Target, an Smr domain-containing protein from Clostridia (possibly a single domain of it): MNAGIWELDLHGKNVLQAKQEVDAALKKADSSVYRLRIIHGFHGGTGIRSMLQEEYSYGREPKVKRIQGGVNPGITELVLRDY

Starting binder, a nanobody numbered sequentially along its chain: QVQLVESGGGSVQAGGSLRLSCAASGNTSSVETYGWFRQAPGKEREGVAALFTSDGKTYYADSVKGRFTVSLDNAKNTVYLQMNSLKPEDTALYYCAALPLSLRRGPERPSLYDYWGQGTQVTVSA

The two are predicted to dock like this:
């Protein structure tokens, strides 16, 4: 298992719950964590995906260098460090 | 904001069984993962088992797989660890822990957990 990638499963959560978990995970991540992979799905709408773009893009959260799509549309990655 | 109280520890001969209980109170709806940990004298605390509250999936350390079972009674907010076929090397102080994150990787890492019980002693004699 790659210790530098954390996977946070938010499938089925509402937008408020999702934001709270992402913020808590970012607080726990030390310098060894370079990606936070967020599993959010898209069948119940795009609310979590939209929140992630709104809250963590453009340097709004200093720990997040950039946001990028995952391997499918139900996954978003927050890049915390570039190696 | 989450309090955890373990019980059910004791002494048993090798091959015996014990069931540990962990009563959770406070903001238990925020808990996404319950974990069981153990610490033998002179050793580091190690992960034993975990249960993810969203779907009931479980994780077990290789040393206990097939012998230990973790379960959750949502109505009582109580997590159980059923320990069967106990061995002297299972002797340790056992801790219940809670994590408000749905992290699917690394549930055995004690440093991730925010809330801890005081522990209950399990002693397995040869």
């Amino acid at each position: 298992m790659n210790a530098g990638i954390w996977e946070l499963d938010l499938h089925g959560k509402n937008v408020l719950q999702a934001k709270q978990e992402v913020d808590a995970a970012l607080k726990k991540a030390d310098s060894s964590v370079y990606r936070l992979r967020i599993i959010h799905g898209f069948h119940g709408g795009t609310g979590i995906r939209s929140m992630l773009q709104e809250e963590y893009s453009y340097g709004r959260e200093p720990k997040v260098k950039r946001i990028q799509g995952g391997v499918n549309p139900g996954i978003t990655e927050l890049v915390l460090r570039d190696y | 904001q989450v309090q955890l109280v373990e019980s059910g520890g004791g002494s048993v001969q090798a091959g015996g069984s014990l069931r540990l209980s962990c009563a959770a109170s406070g903001n238990t709806s925020s808990v996404e993962t319950y974990g069981w940990f153990r610490q033998a004298p002179g050793k580091e605390r190690e992960g034993v088992a975990a249960l993810f509250t969203s779907d009931g999936k479980t994780y077990y350390a290789d040393s206990v797989k097939g012998r230990f079972t973790v379960s959750l009674d949502n109505a009582k907010n109580t997590v159980y660890l059923q320990m069967n076929s106990l061995k002297p090397e299972d002797t340790a102080l056992y801790y219940c822990a809670a994590l408000p994150l749905s992290l699917r990787r690394g549930p055995e890492r004690p440093s991730l957990y925010d809330y801890w019980g005081q522990g209950t002693q399990v002693t397995v004699s040869a």

The site spanned a target strand carrying W6, E7, L8 and D9, a helix carrying E21, A24, A25 and K28, and loop residues including M1 and K13. The binder reached it mainly through CDR3, with help from E32 in CDR1. All structures and binding effects described here were computed, and none was measured in a laboratory.

The first mutant was L101I/D114H, both in CDR3. Binder L101 lay against target E21, A24, A25 and K28, and binder D114 formed a salt bridge with K28. Relative to the parent, predicted binding deteriorated. No reliable pose emerged, perhaps because histidine lacked the negative charge, or because isoleucine fitted the helix poorly.

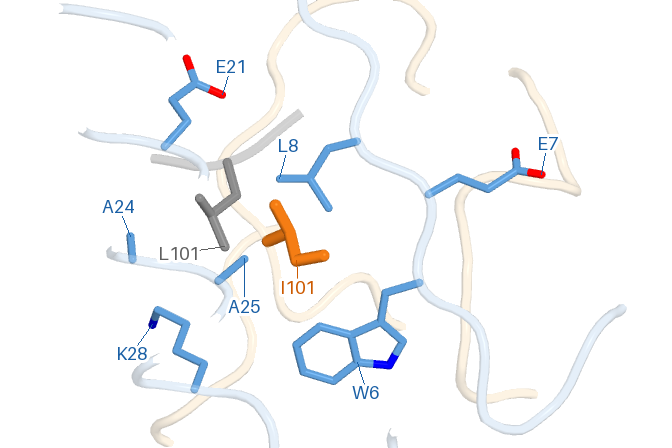
L101I near target E21, A24, A25 and K28, with the old side chain gray, the new one orange and target residues blue. These views use one predicted model apiece and draw its polar contacts as dashes; only those that persist from model to model count as bonds in the text.

In L103V/R109L, binder L103 had rested on target W6 and L8, while R109, also in CDR3, only grazed W6. The mutant produced looser predicted binding than the parent. Its placement was uncertain, and the shorter valine may have underfilled this hydrophobic patch.

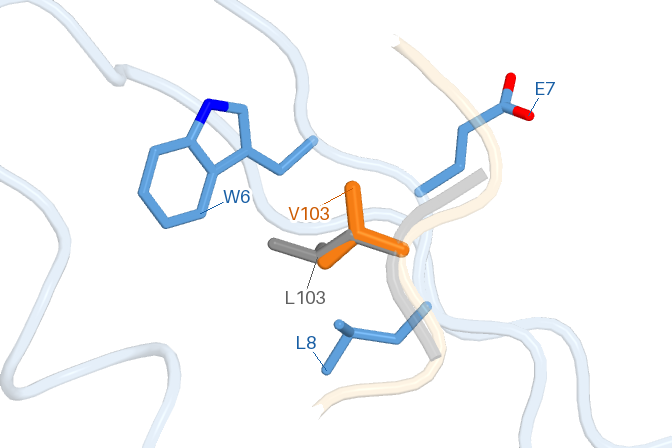
L103V beside target W6, E7 and L8.

L103I/L112Q changed both CDR3 leucines touching target W6, of which L112 also made a backbone hydrogen bond to K28. With these edits, recognition was expected to deteriorate. The model settled on no pose, and either isoleucine's shape or glutamine's polarity could have disturbed the packing.

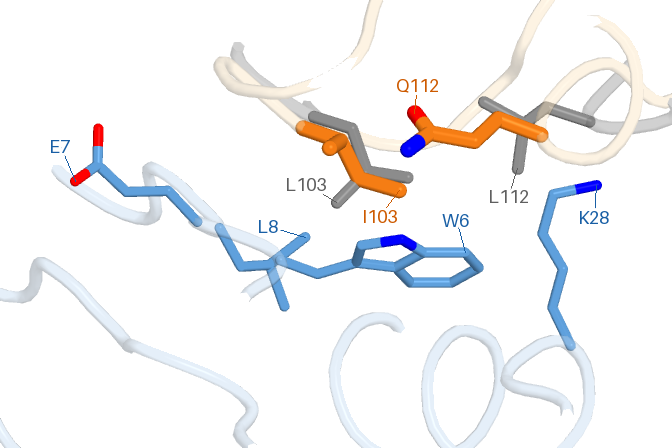
L103I and L112Q near target W6, L8 and K28.

S102G/L112M altered that same L112 along with CDR3 residue S102, which paired its backbone with target D9 and made a backbone hydrogen bond to E21. When these edits went in, predicted affinity fell. No dependable pose remained, possibly because glycine loosened the loop.

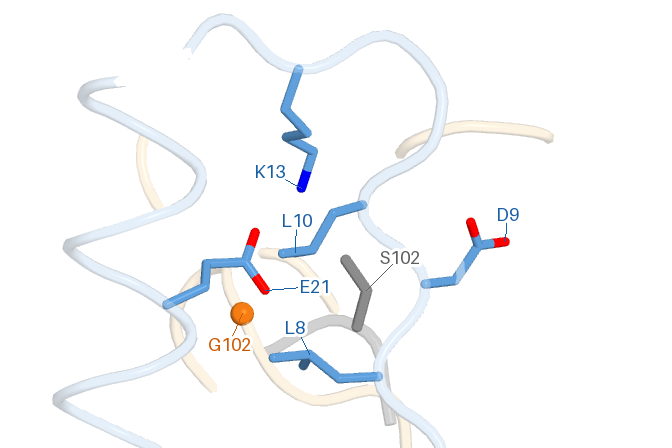
S102G, overlaid on the parent's pose, near target D9, K13 and E21.

L101K/S102V replaced the binder's leucine on the target helix and its serine beside D9. Modelled binding deteriorated relative to the parent. The complex was poorly defined, and a charge on the small alanines or a branched side chain beside D9 might explain the loss.

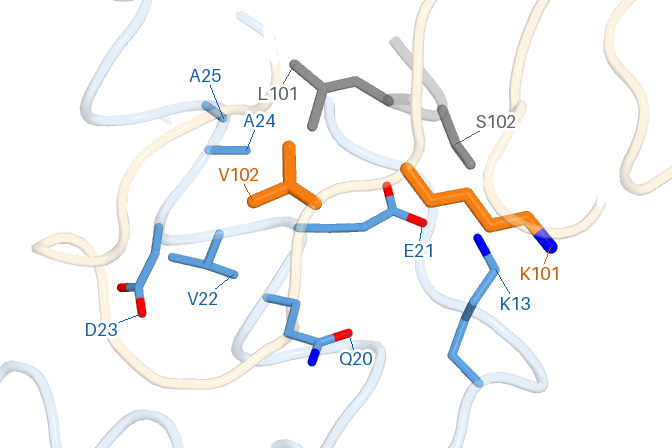
S102V and L101K, overlaid on the parent's pose, near target K13, E21, A24 and A25.

R109H/S111N changed binder R109, which brushed target W6, and its CDR3 neighbour S111, which had no lasting contact. It produced tighter predicted binding and became the parent. Neither new residue held the target, but binder S102 gained a further hydrogen bond to E21, suggesting an indirect effect on the loop.

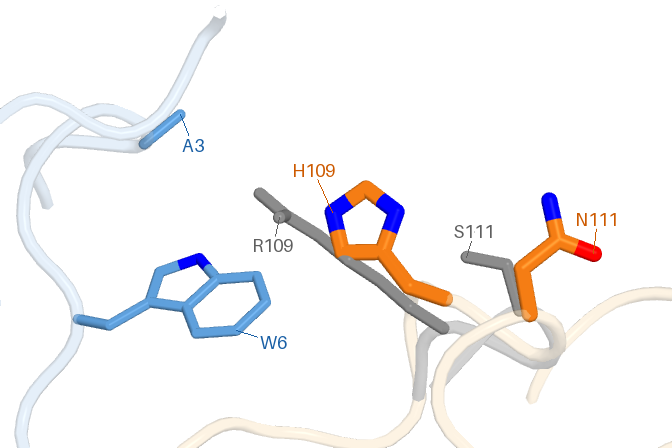
R109H and S111N with target A3 and W6.

In E32R/L112E, binder E32 had formed a salt bridge with target K13 while sitting near the like-charged E21, and L112 had leaned on W6. Recognition was predicted to deteriorate sharply. No pose was trustworthy. Arginine probably repelled K13, and glutamate would have been a poor partner for tryptophan.

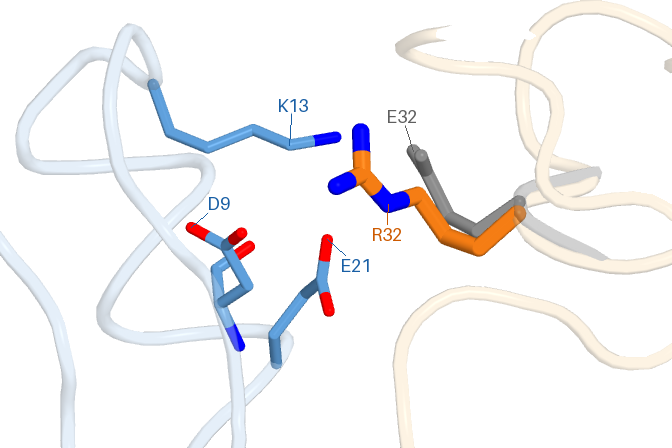
E32R, overlaid on the parent's pose, near target D9, K13 and E21.

L99Y/L101H edited CDR3 residue L99, which skimmed target K28, and L101, which in this parent touched L8 as well as the helix. With both in place, computed affinity fell steeply. The binder found no clear position, perhaps because the rings crowded the helix.

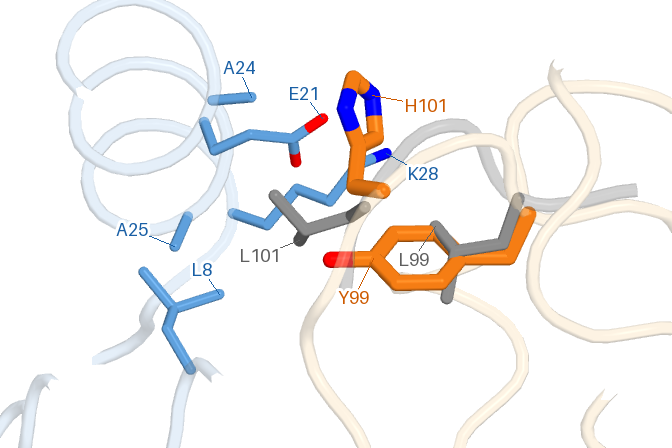
L101H and L99Y near target L8, E21, A24, A25 and K28.

L101R/S102R replaced the same helix-facing leucine and the serine bonded to target D9 and E21. Predicted binding deteriorated greatly against the parent. No credible pose appeared. Although the nearby acids offered opposite charges, the arginines were probably too bulky.

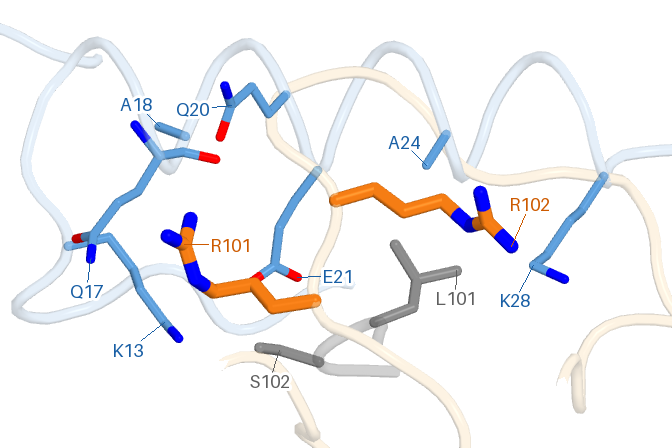
S102R and L101R, overlaid on the parent's pose, near target K13, E21, A24 and K28.

L103T/D114E changed the binder's contact with target W6 and L8 and its salt bridge to K28. It produced much looser modelled binding. The pose was unresolved. Since glutamate kept the charge, the small, polar threonine seemed the likelier cause, though neither edit was tried alone.

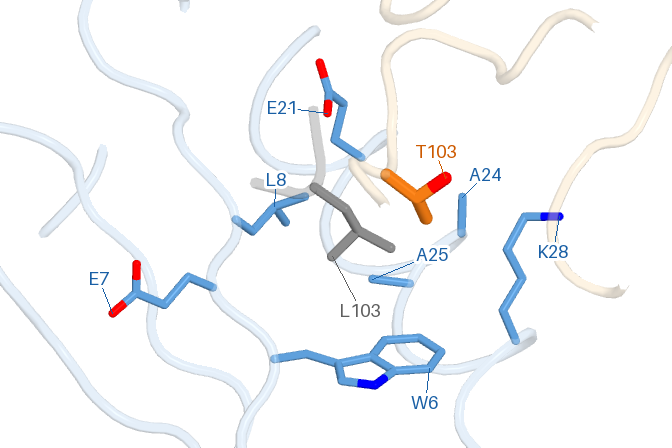
L103T, overlaid on the parent's pose, near target W6, L8 and A25.

L101Q/L112K exchanged the binder leucines lying on the target helix and on W6. Recognition was expected to deteriorate severely. No convincing pose was found, consistent with both spots preferring nonpolar side chains.

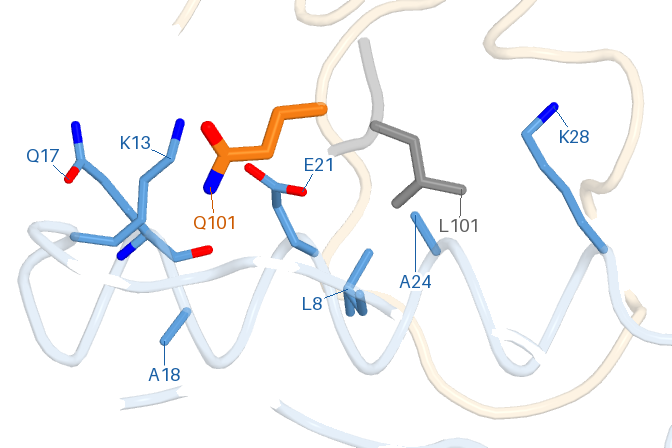
L101Q, overlaid on the parent's pose, near target L8, E21, A24 and K28.

L103Y/R104H altered the leucine on target W6 and L8 and the adjacent arginine, which paired its backbone with E7 and formed a salt bridge with D9. When these were introduced, predicted affinity dropped a long way. The arrangement was uncertain. Histidine probably could not sustain the bridge, and tyrosine may have been too large.

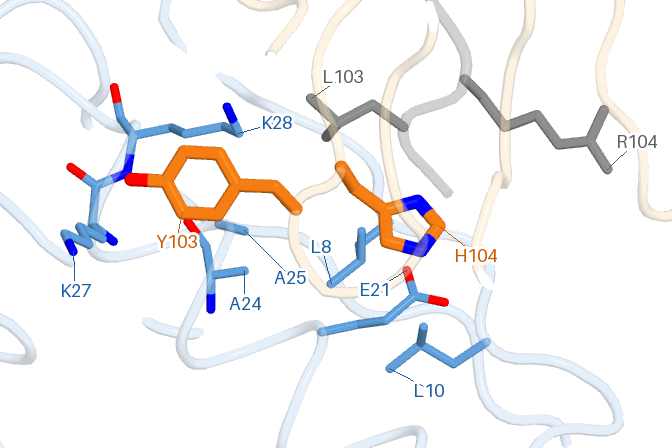
R104H and L103Y, overlaid on the parent's pose, near target L8, E21, A25 and K28.

E32Y/L103F replaced the binder's partner for target K13 and its leucine on W6 and L8. Relative to the parent, computed binding deteriorated. Y32 lay against K13 and E21, F103 kept W6 and L8 while reaching A25, and binder S102 gained a hydrogen bond to K13. The added contacts apparently did not repay the lost salt bridge.

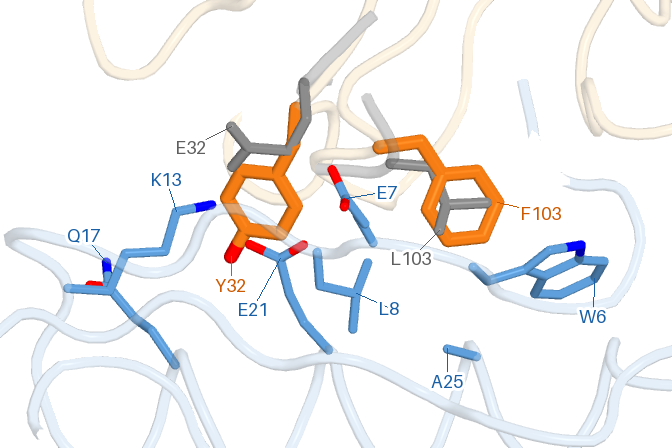
L103F and E32Y near target W6, L8, K13, E21 and A25.

In S30I/R105L, CDR1 residue S30 had no persistent contact, and CDR3 residue R105 lay on target W6 in this parent. The mutant produced tighter predicted binding and was carried forward. I30 stayed clear of the target, while L105 kept the W6 contact. Leucine may have suited the ring better, although the edits were not separated.

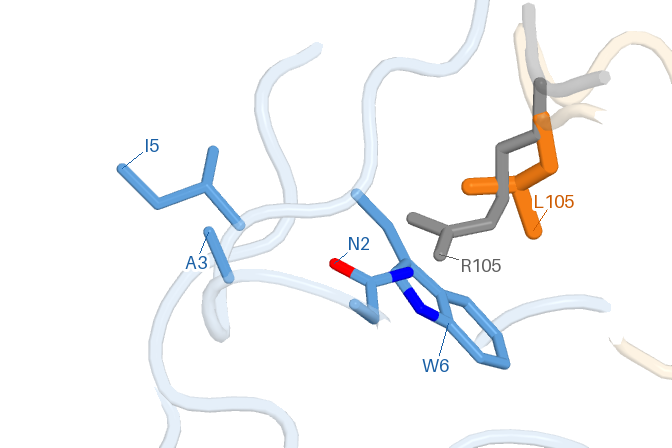
R105L near target N2, A3, I5 and W6.

K57I/L112V paired a CDR2 lysine lacking steady contacts with the leucine that now touched both target W6 and K28. Recognition was predicted to improve, making this the new parent. V112 kept W6 and the backbone hydrogen bond to K28 but no longer packed against that lysine, and I57 made no regular contact. Binder Y59 gained target M1, while L101 lost L8. A compact hydrophobic residue may have let the binder settle differently, but the contacts left the cause open.

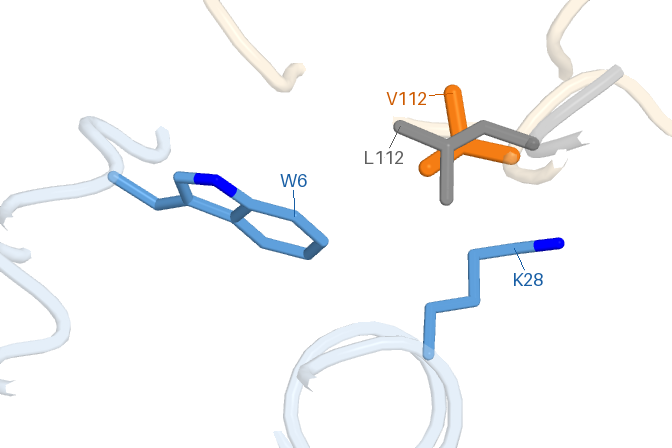
L112V beside target W6 and K28.

E32N/T53K changed the glutamate bridging to target K13 and a CDR2 threonine with no stable contact. With these in the binder, modelled affinity fell. N32 only grazed K13 and E21, and K53 did not engage. Relieving the repulsion from E21 seemed not to offset losing the bridge.

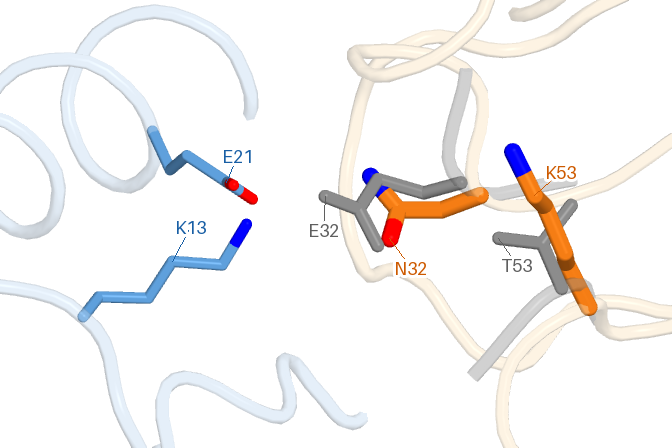
E32N and T53K with target K13 and E21.

I30T/E32F edited binder I30, which sat clear of the target, and again the partner of K13. Predicted binding deteriorated relative to the parent. T30 stayed clear, F32 rested on K13, binder L101 regained L8, and S102 bonded to K13. Once more, packing appeared a poor substitute for charge.

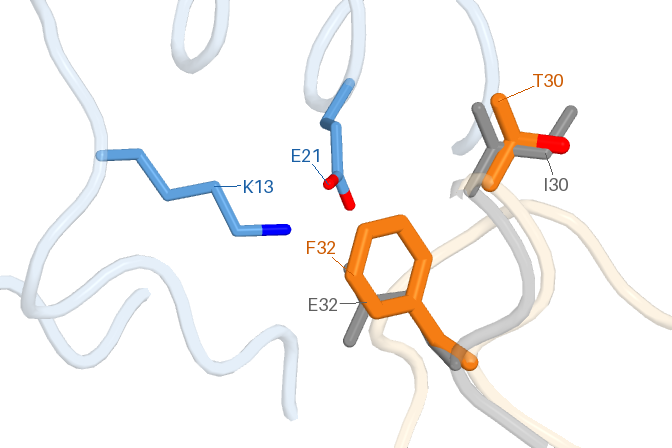
E32F and I30T with target K13 and E21.

The best design overall carried S30I, K57I, R105L, R109H, S111N and L112V. It was predicted to bind far better than the starting nanobody, with a confidently modelled interface.

Final sequence: QVQLVESGGGSVQAGGSLRLSCAASGNTSIVETYGWFRQAPGKEREGVAALFTSDGITYYADSVKGRFTVSLDNAKNTVYLQMNSLKPEDTALYYCAALPLSLRLGPEHPNVYDYWGQGTQVTVSA

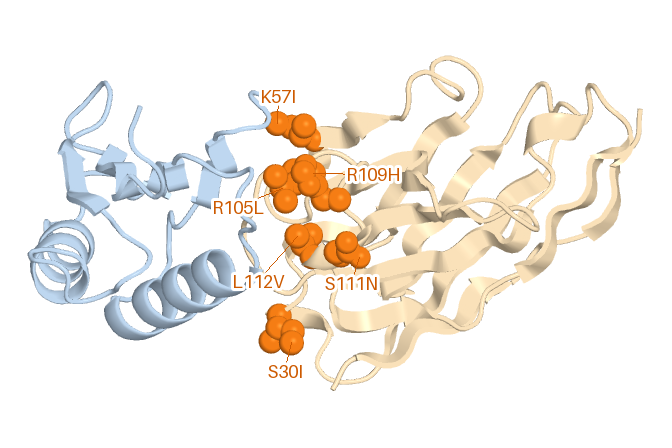
The final complex, with the target pale blue, the binder pale orange and side chains differing from the start as orange spheres.

Because edits came in pairs, the preferences at single positions remained inferences. The predictions favored a hydrophobic CDR3 core, with binder L101 on the target helix and L103, L105 and V112 around W6, supported by Y59 on M1. They favored keeping S102 and R104, whose backbones paired with the target strand, with the serine also bonding to E21. They also favored charge pairs from binder E32 to target K13, R104 to D9, and D114 to K28. The changes to avoid, by these predictions, were removing those charges, placing polar or charged side chains at 101, 103 or 112, and altering size or shape at 101 through 104, where even conservative swaps appeared only in mutants that fared worse.